# Fitting a minibinder to a DUF324 domain-containing protein

The site on this DUF324 domain-containing protein from Algoriphagus sp. posed a mixed chemical problem. Leucines and isoleucines offered surface to bury, but acids, lysines and amides lay among them, so a binder had to cover the nonpolar patch without stranding its polar neighbors.

Target sequence: MTLKYEIQFFDYWHLSSGLSAGAKLDSSVTKDSNNIPYIPAKTIKGLVREMAEEFGDIEFLHQCYFENASLDEKTHKEIRTNKLQNNLYDIIASTKIENGIAVDDSLREIEVVIPMTLYGEILDIQTQNDCDKLVQCLKMIKRMGLNRNRGLGRCEFKEIK

Starting binder, 63 residues: QERARWTRREARIYVRLIFFLRGLESSSRDVTKDDVVDFLRRNNFSPDLSDGFSLEDVFRFVE

Folding the sequences together gives this model.
Amino acid sequence: MTLKYEIQFFDYWHLSSGLSAGAKLDSSVTKDSNNIPYIPAKTIKGLVREMAEEFGDIEFLHQCYFENASLDEKTHKEIRTNKLQNNLYDIIASTKIENGIAVDDSLREIEVVIPMTLYGEILDIQTQNDCDKLVQCLKMIKRMGLNRNRGLGRCEFKEIK
Amino acid sequence: QERARWTRREARIYVRLIFFLRGLESSSRDVTKDDVVDFLRRNNFSPDLSDGFSLEDVFRFVE
Repeated sequence: MTLKYEIQFFDYWHLSSGLSAGAKLDSSVTKDSNNIPYIPAKTIKGLVREMAEEFGDIEFLHQCYFENASLDEKTHKEIRTNKLQNNLYDIIASTKIENGIAVDDSLREIEVVIPMTLYGEILDIQTQNDCDKLVQCLKMIKRMGLNRNRGLGRCEFKEIK
Repeated sequence: QERARWTRREARIYVRLIFFLRGLESSSRDVTKDDVVDFLRRNNFSPDLSDGFSLEDVFRFVE
């Protein structure tokens, strides 16, 4: 069976390769061949696994196939055919301040993505019970990406038919 | 294409607007003309879009 879902971001967000670990990054956002942001399947599966480990049951994930989460085709086509990709991103610059003085080597630029909704699917779900566990795991994910403790990456997953 | 007349600011507003409206749809909320007008006013952009960027294009896209 197949589970279809959406991810609504309420904040600017940034995903680099792998799960966010709170490490400081100067990296750009993960982009497809059209320079449009997406969420790799491995990132979604990793977050779902993290949630499933909290209730001690990860075996159901072995059979599941996660797809990348991306814009719907209509939106993706609108952006790529009208060459609007640059408008999907902003740069956030931050400087560490110590004792009222800017730290010389603390200037960082982080590329972020505007709030948006992405769509994904999980295939090869063996049972309805496994699907219900997946939905529960998805609903537990409230933030994604770098700087989760600093107000970036707030999101909500919703099942869709 | 018609969008070739868009300034950089108009293109930025258009993209942010269509993604804002997609977010309302994700919340199971119907998109209204007032949502578009309010968004544009919050961004200091005229609702009367006279330059080739039309409200009808926005609504057609998010439908």

All structures and binding outcomes here were computed, not measured.

At the start, the binder's helix 1 made most of the contacts. Its Y14, V15 and F19 covered nonpolar target surface, while R12, R22 and S26 reached the target's D90, D72 and E6, respectively. Binder W6, in a loop, and F61, in helix 3, completed the interface. Each mutant was made from the best design so far and compared with it.

## R8N, R12Q and V15Y

In helix 1, R8 grazed target N87, R12 formed a salt bridge with target D90, and V15 sat against the target's I79, L84 and N87. Predicted binding was far weaker, and the starting design stayed. The mutant could not be placed reliably, so either the lost charges or the bulky tyrosine might have been responsible.

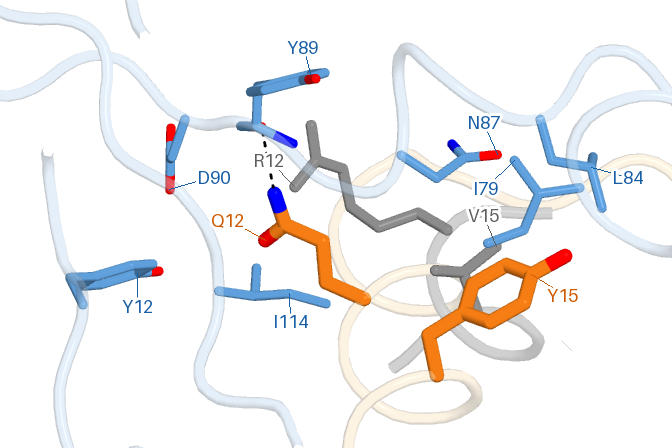
V15Y and R12Q near target I79, L84, N87 and D90, with old side chains in gray, new ones in orange and target residues in blue. Dashes in these pictures mark polar contacts in a single prediction; the description keeps to bonds found in a majority of the models.

## R22Q

Binder R22, in helix 1, paired with target D72 but also lay close to the positive charge of target K74. The mutant came out ahead in the prediction and became the best design so far. Q22 hydrogen-bonded to the target's D72 and T75, and binder R16 settled against target I114. A neutral amide probably suited this spot because it could engage the acid without repelling the lysine.

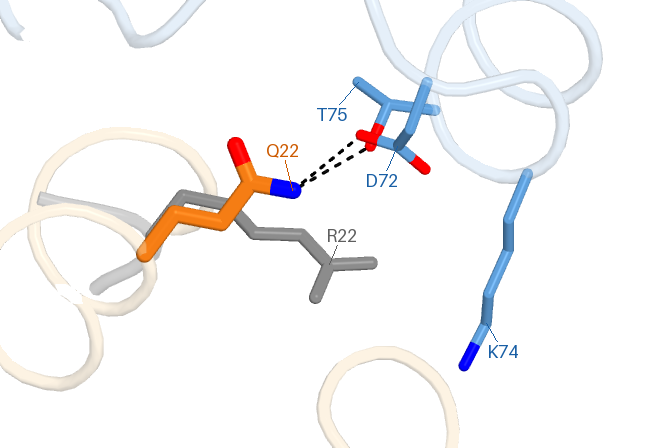
R22Q beside target D72, K74 and T75.

## A4R, E25K and F59L

Neither A4 in the opening loop, E25 in helix 1 nor F59 in helix 3 touched the target consistently. Predicted affinity rose, and all three changes were kept. The contacts did not explain why: the new residues found no lasting partners, while binder R3 lost a salt bridge to target E78 and binder G23 lost a backbone hydrogen bond to target Q8.

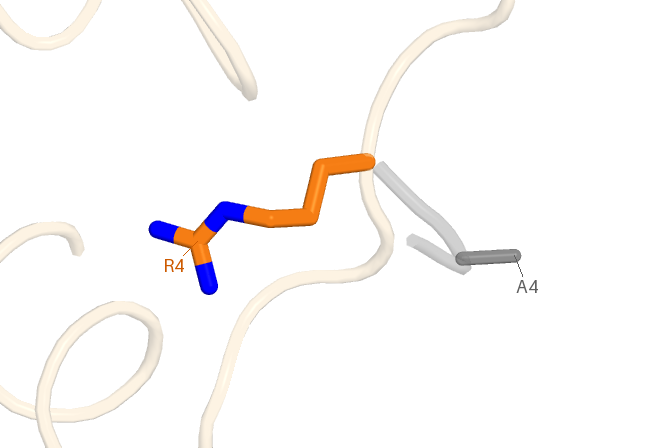
A4R, with the old binder laid onto the new pose and no target residue near enough to draw.

## S26A

Binder S26, in helix 1, hydrogen-bonded to target E6 and, through its backbone, to target K158. The change was predicted to be neutral and was not kept. Alanine preserved the backbone bond, and G23 regained its bond to target Q8. The hydroxyl therefore seemed dispensable, perhaps because an exposed hydrogen bond gains little over one to water.

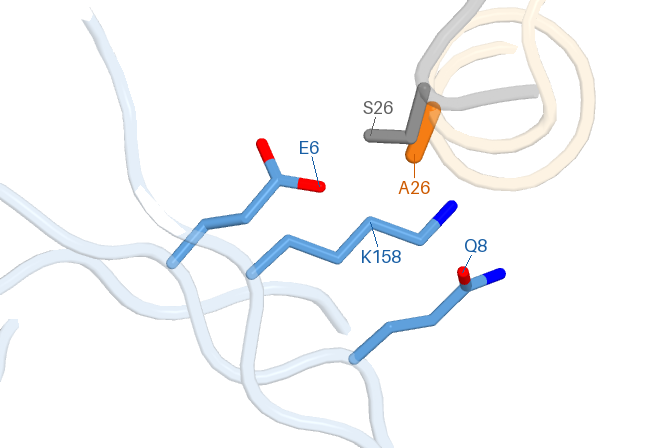
S26A near target E6, Q8 and K158.

## V15Y

This time the only change was at binder V15, nestled among the target's I79, L84 and N87. The mutant ranked far lower and was discarded. Again no trustworthy pose emerged. A space that suited valine probably could not take a phenol ring, and this change alone could have accounted for the first mutant's result.

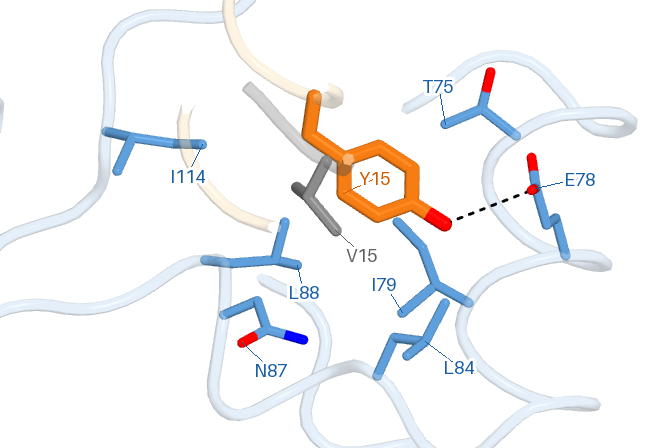
V15Y among target I79, L84, N87 and L88.

## S27E and S46D

S27, in helix 1, only brushed target K158, and the loop residue S46 had no regular partner. The pair was predicted to be beneficial and was carried forward. E27 hydrogen-bonded to target Q8, and G23 recovered its backbone bond to the same residue, while D46 stayed out of the interface. Glutamate's longer reach was a plausible cause, though the two changes were never separated.

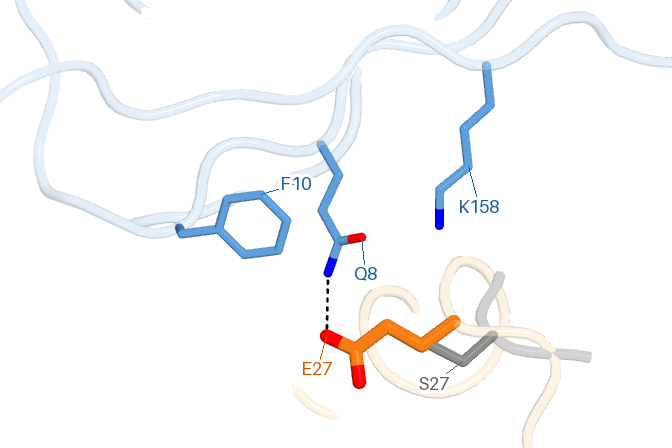
S27E near target Q8, F10 and K158.

## R4F, A11L and F61V

By now binder R4 formed a salt bridge with target E78, and A11 in helix 1 skimmed target L84 and N87. F61 lay across the target's K74, T75 and E78, with a backbone hydrogen bond to K74. The mutant came out behind in the prediction and was dropped.

F4 had no partner, and V61 reached only E78. L11 leaned on L84, but binder W6 lost its hold there, and the G23 bond lapsed. Hydrogen bonds gained by binder R16, Q22 and R60 apparently did not compensate. Valine may have been too short to replace the ring, though any of the changes could have contributed.

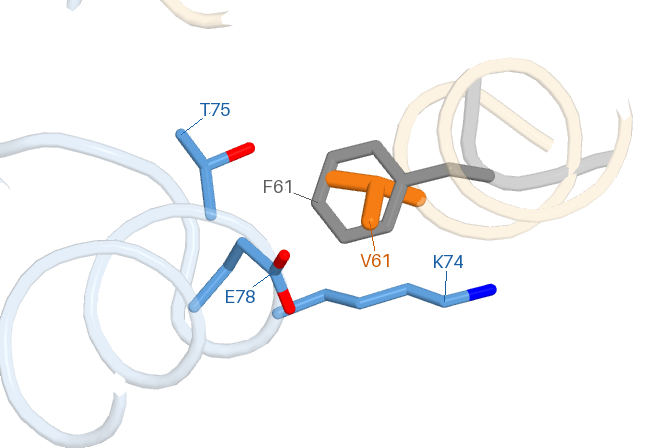
F61V beside target K74, T75 and E78.

## F19M, D34A and L49T

The ring of binder F19 touched the target's L71, T75, L88, I114 and M116, whereas D34 in helix 2 and L49 in a loop made no sustained contact. Predicted affinity was essentially unchanged, so the best design so far stood. M19 retained only L71 and M116, and A34 and T49 remained unengaged. A flexible nonpolar chain seemed an adequate substitute for the ring.

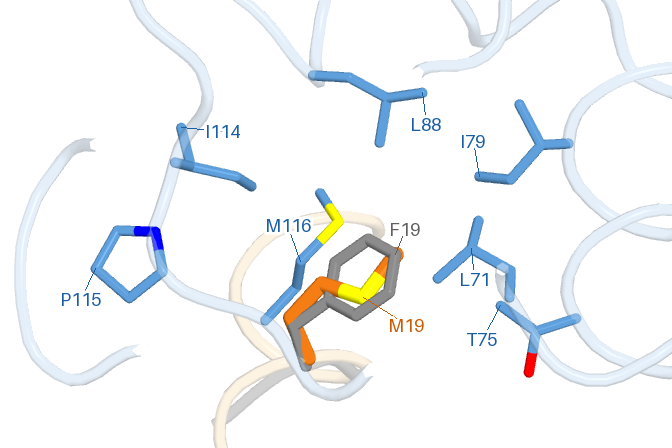
F19M among target L71, T75, L88, I114 and M116.

## E2Y, R8E and Y14Q

Binder E2 and R8 made glancing contact with target N82 and N87, respectively. Y14 rested against target E78 and L84 and hydrogen-bonded to E78. Predicted affinity fell steeply, and the mutant was set aside.

Y2 and Q14 had no lasting contacts, E8 still grazed N87, and R4 lost its salt bridge. Removing Y14 was the likeliest cause, since tyrosine supplied both a broad surface and a hydroxyl, but the charge reversal at position 8 may have added to the loss.

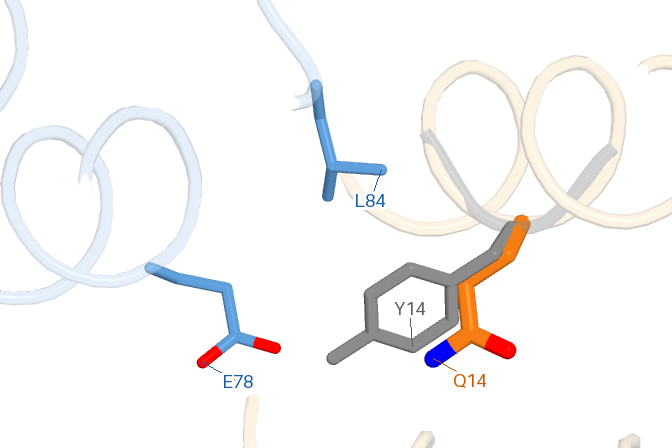
Y14Q beside target E78 and L84.

## E2P

Binder E2, in the opening loop, lay at the fringe of target N82. The mutant ranked about level and was not adopted. Proline gave up that faint contact, suggesting that this position contributed little.

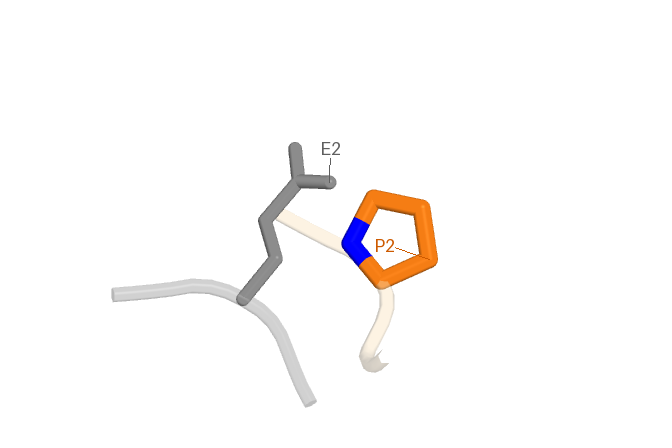
E2P, with the old binder laid onto the new pose and no target residue within drawing range.

## Q1M, E27Q and F61L

Binder Q1 brushed target T81, E27 hydrogen-bonded to target Q8, and F61 covered target K74, T75 and E78. Predicted binding was no stronger or weaker, and none of the changes was kept.

M1 lost its contact, but Q27 still bonded to Q8, so that link needed no charge. L61 held K74 and E78, losing T75 and the backbone bond, while binder R16, Q22 and R60 gained hydrogen bonds to target Y12, D72 and K74, respectively. Leucine seemed to preserve more of the ring's role than valine had.

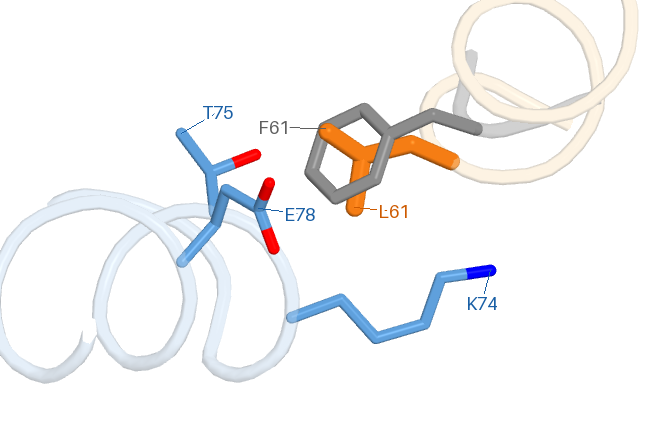
F61L against target K74, T75 and E78.

## F19M, L55I and E63R

Binder F19 still filled the patch around target L71, I114 and M116, while L55 in helix 3 and the terminal E63 had no stable partners. This mutant ranked higher and became the best design so far. M19 again touched just L71 and M116, and neither I55 nor R63 engaged the target. The contacts left the gain unexplained, and F19M could not take the credit, having also appeared in a neutral mutant.

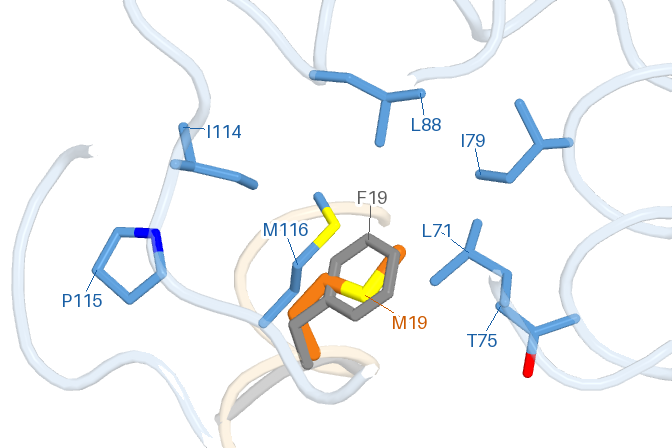
F19M near target L71, L88, I114 and M116.

## A11T and R16N

A11 lightly touched target L84 and N87. R16, also in helix 1, now formed a salt bridge with target D90 and lay against target I114. The changes were predicted to be deleterious and were dropped.

T11 behaved much like alanine, but N16 only grazed target N87 and I114. Binder R12 and M19 gained contacts, while R4, W6 and S26 lost some. Asparagine probably lacked both the charge for D90 and the length to cover I114, although T11 may have shared the blame.

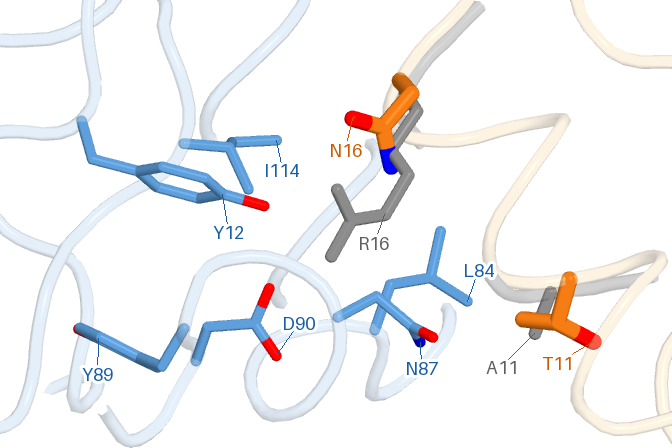
R16N and A11T near target L84, N87, D90 and I114.

## R60A

Binder R60, in helix 3, made only marginal contact with target K74. The prediction put the mutant on a par with the best design so far, which was retained. A60 was just as marginal. The salt bridge from R4 to target E78 vanished at no apparent cost, suggesting that it was optional.

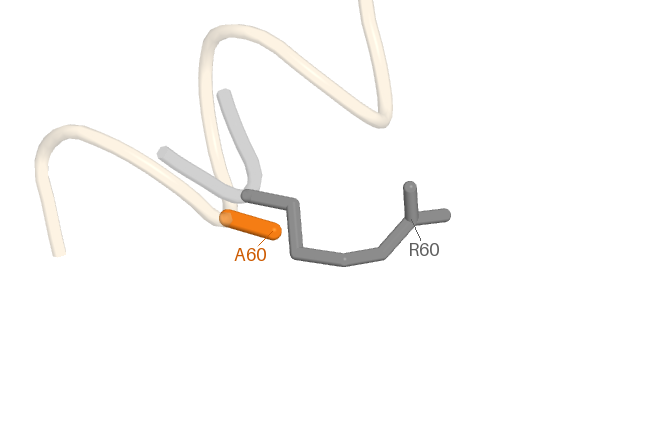
R60A, with no target residue close enough to show.

## R3L, M19L and S26T

Binder R3 skimmed target N82, M19 touched target L71 and M116, and S26 hydrogen-bonded to target E6 and K158. Predicted binding was weaker, and the mutant was not kept.

L3 rested on target N82 and K83, L19 traded L71 for I114, and T26 touched E6 without hydrogen bonding. The links from G23 and E27 to target Q8 disappeared, as did R4's salt bridge. Since alanine had been tolerated at 26, the newly branched side chains may have nudged helix 1 out of place.

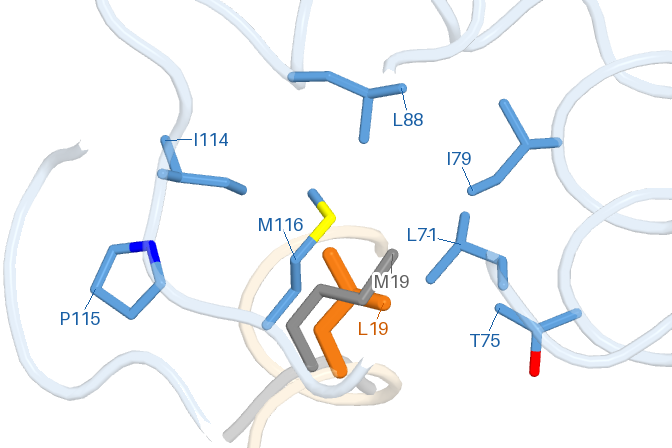
M19L among target L71, I114 and M116.

## R12V, R16T and E27A

Binder R12 and R16 both formed salt bridges with target D90. R12 also made a backbone hydrogen bond to target N87, R16 covered target I114, and E27 bonded to target Q8. The mutant came out far behind in the prediction and was discarded.

V12 and T16 merely brushed N87 and I114, A27 had no partner, and G23 and S26 lost hydrogen bonds. Leaving D90 without either arginine probably cost the most, though the far end of helix 1 had loosened too.

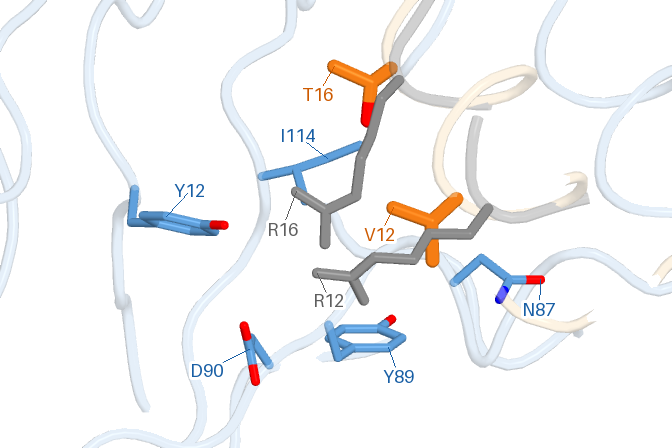
R16T and R12V near target N87, D90 and I114.

## What the target wants from a binder

The best design overall carried A4R, F19M, R22Q, E25K, S27E, S46D, L55I, F59L and E63R. It ranked far higher than the start, with a confidently predicted interface.

Final binder sequence: QERRRWTRREARIYVRLIMFLQGLKSESRDVTKDDVVDFLRRNNFDPDLSDGFSIEDVLRFVR

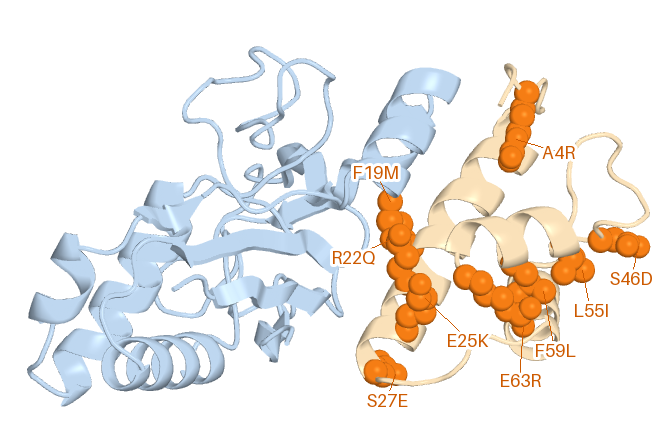
The whole final complex, with the target in pale blue, the binder in pale orange and side chains that differ from the start as orange spheres.

The predictions favored a helix with a nonpolar center and polar anchors on either side. At the center, they favored a compact valine at binder position 15, against target I79 and L84, and methionine or phenylalanine at 19, reaching target L71 and M116. Tyrosine at 14 and a large nonpolar residue at 61 covered the surface around target E78.

For anchors, they favored arginines at 12 and 16 facing target D90, a neutral glutamine at 22 beside target D72 and K74, and glutamate or glutamine at 27 for target Q8. Binder positions 2 and 60 seemed permissive, and 26 accepted serine or alanine.

The clearest things to avoid were tyrosine's bulk at 15 and a positive charge at 22. Shortening the side chains at 12, 14 or 16, or placing valine at 61, also accompanied weaker predicted binding, though always alongside other changes.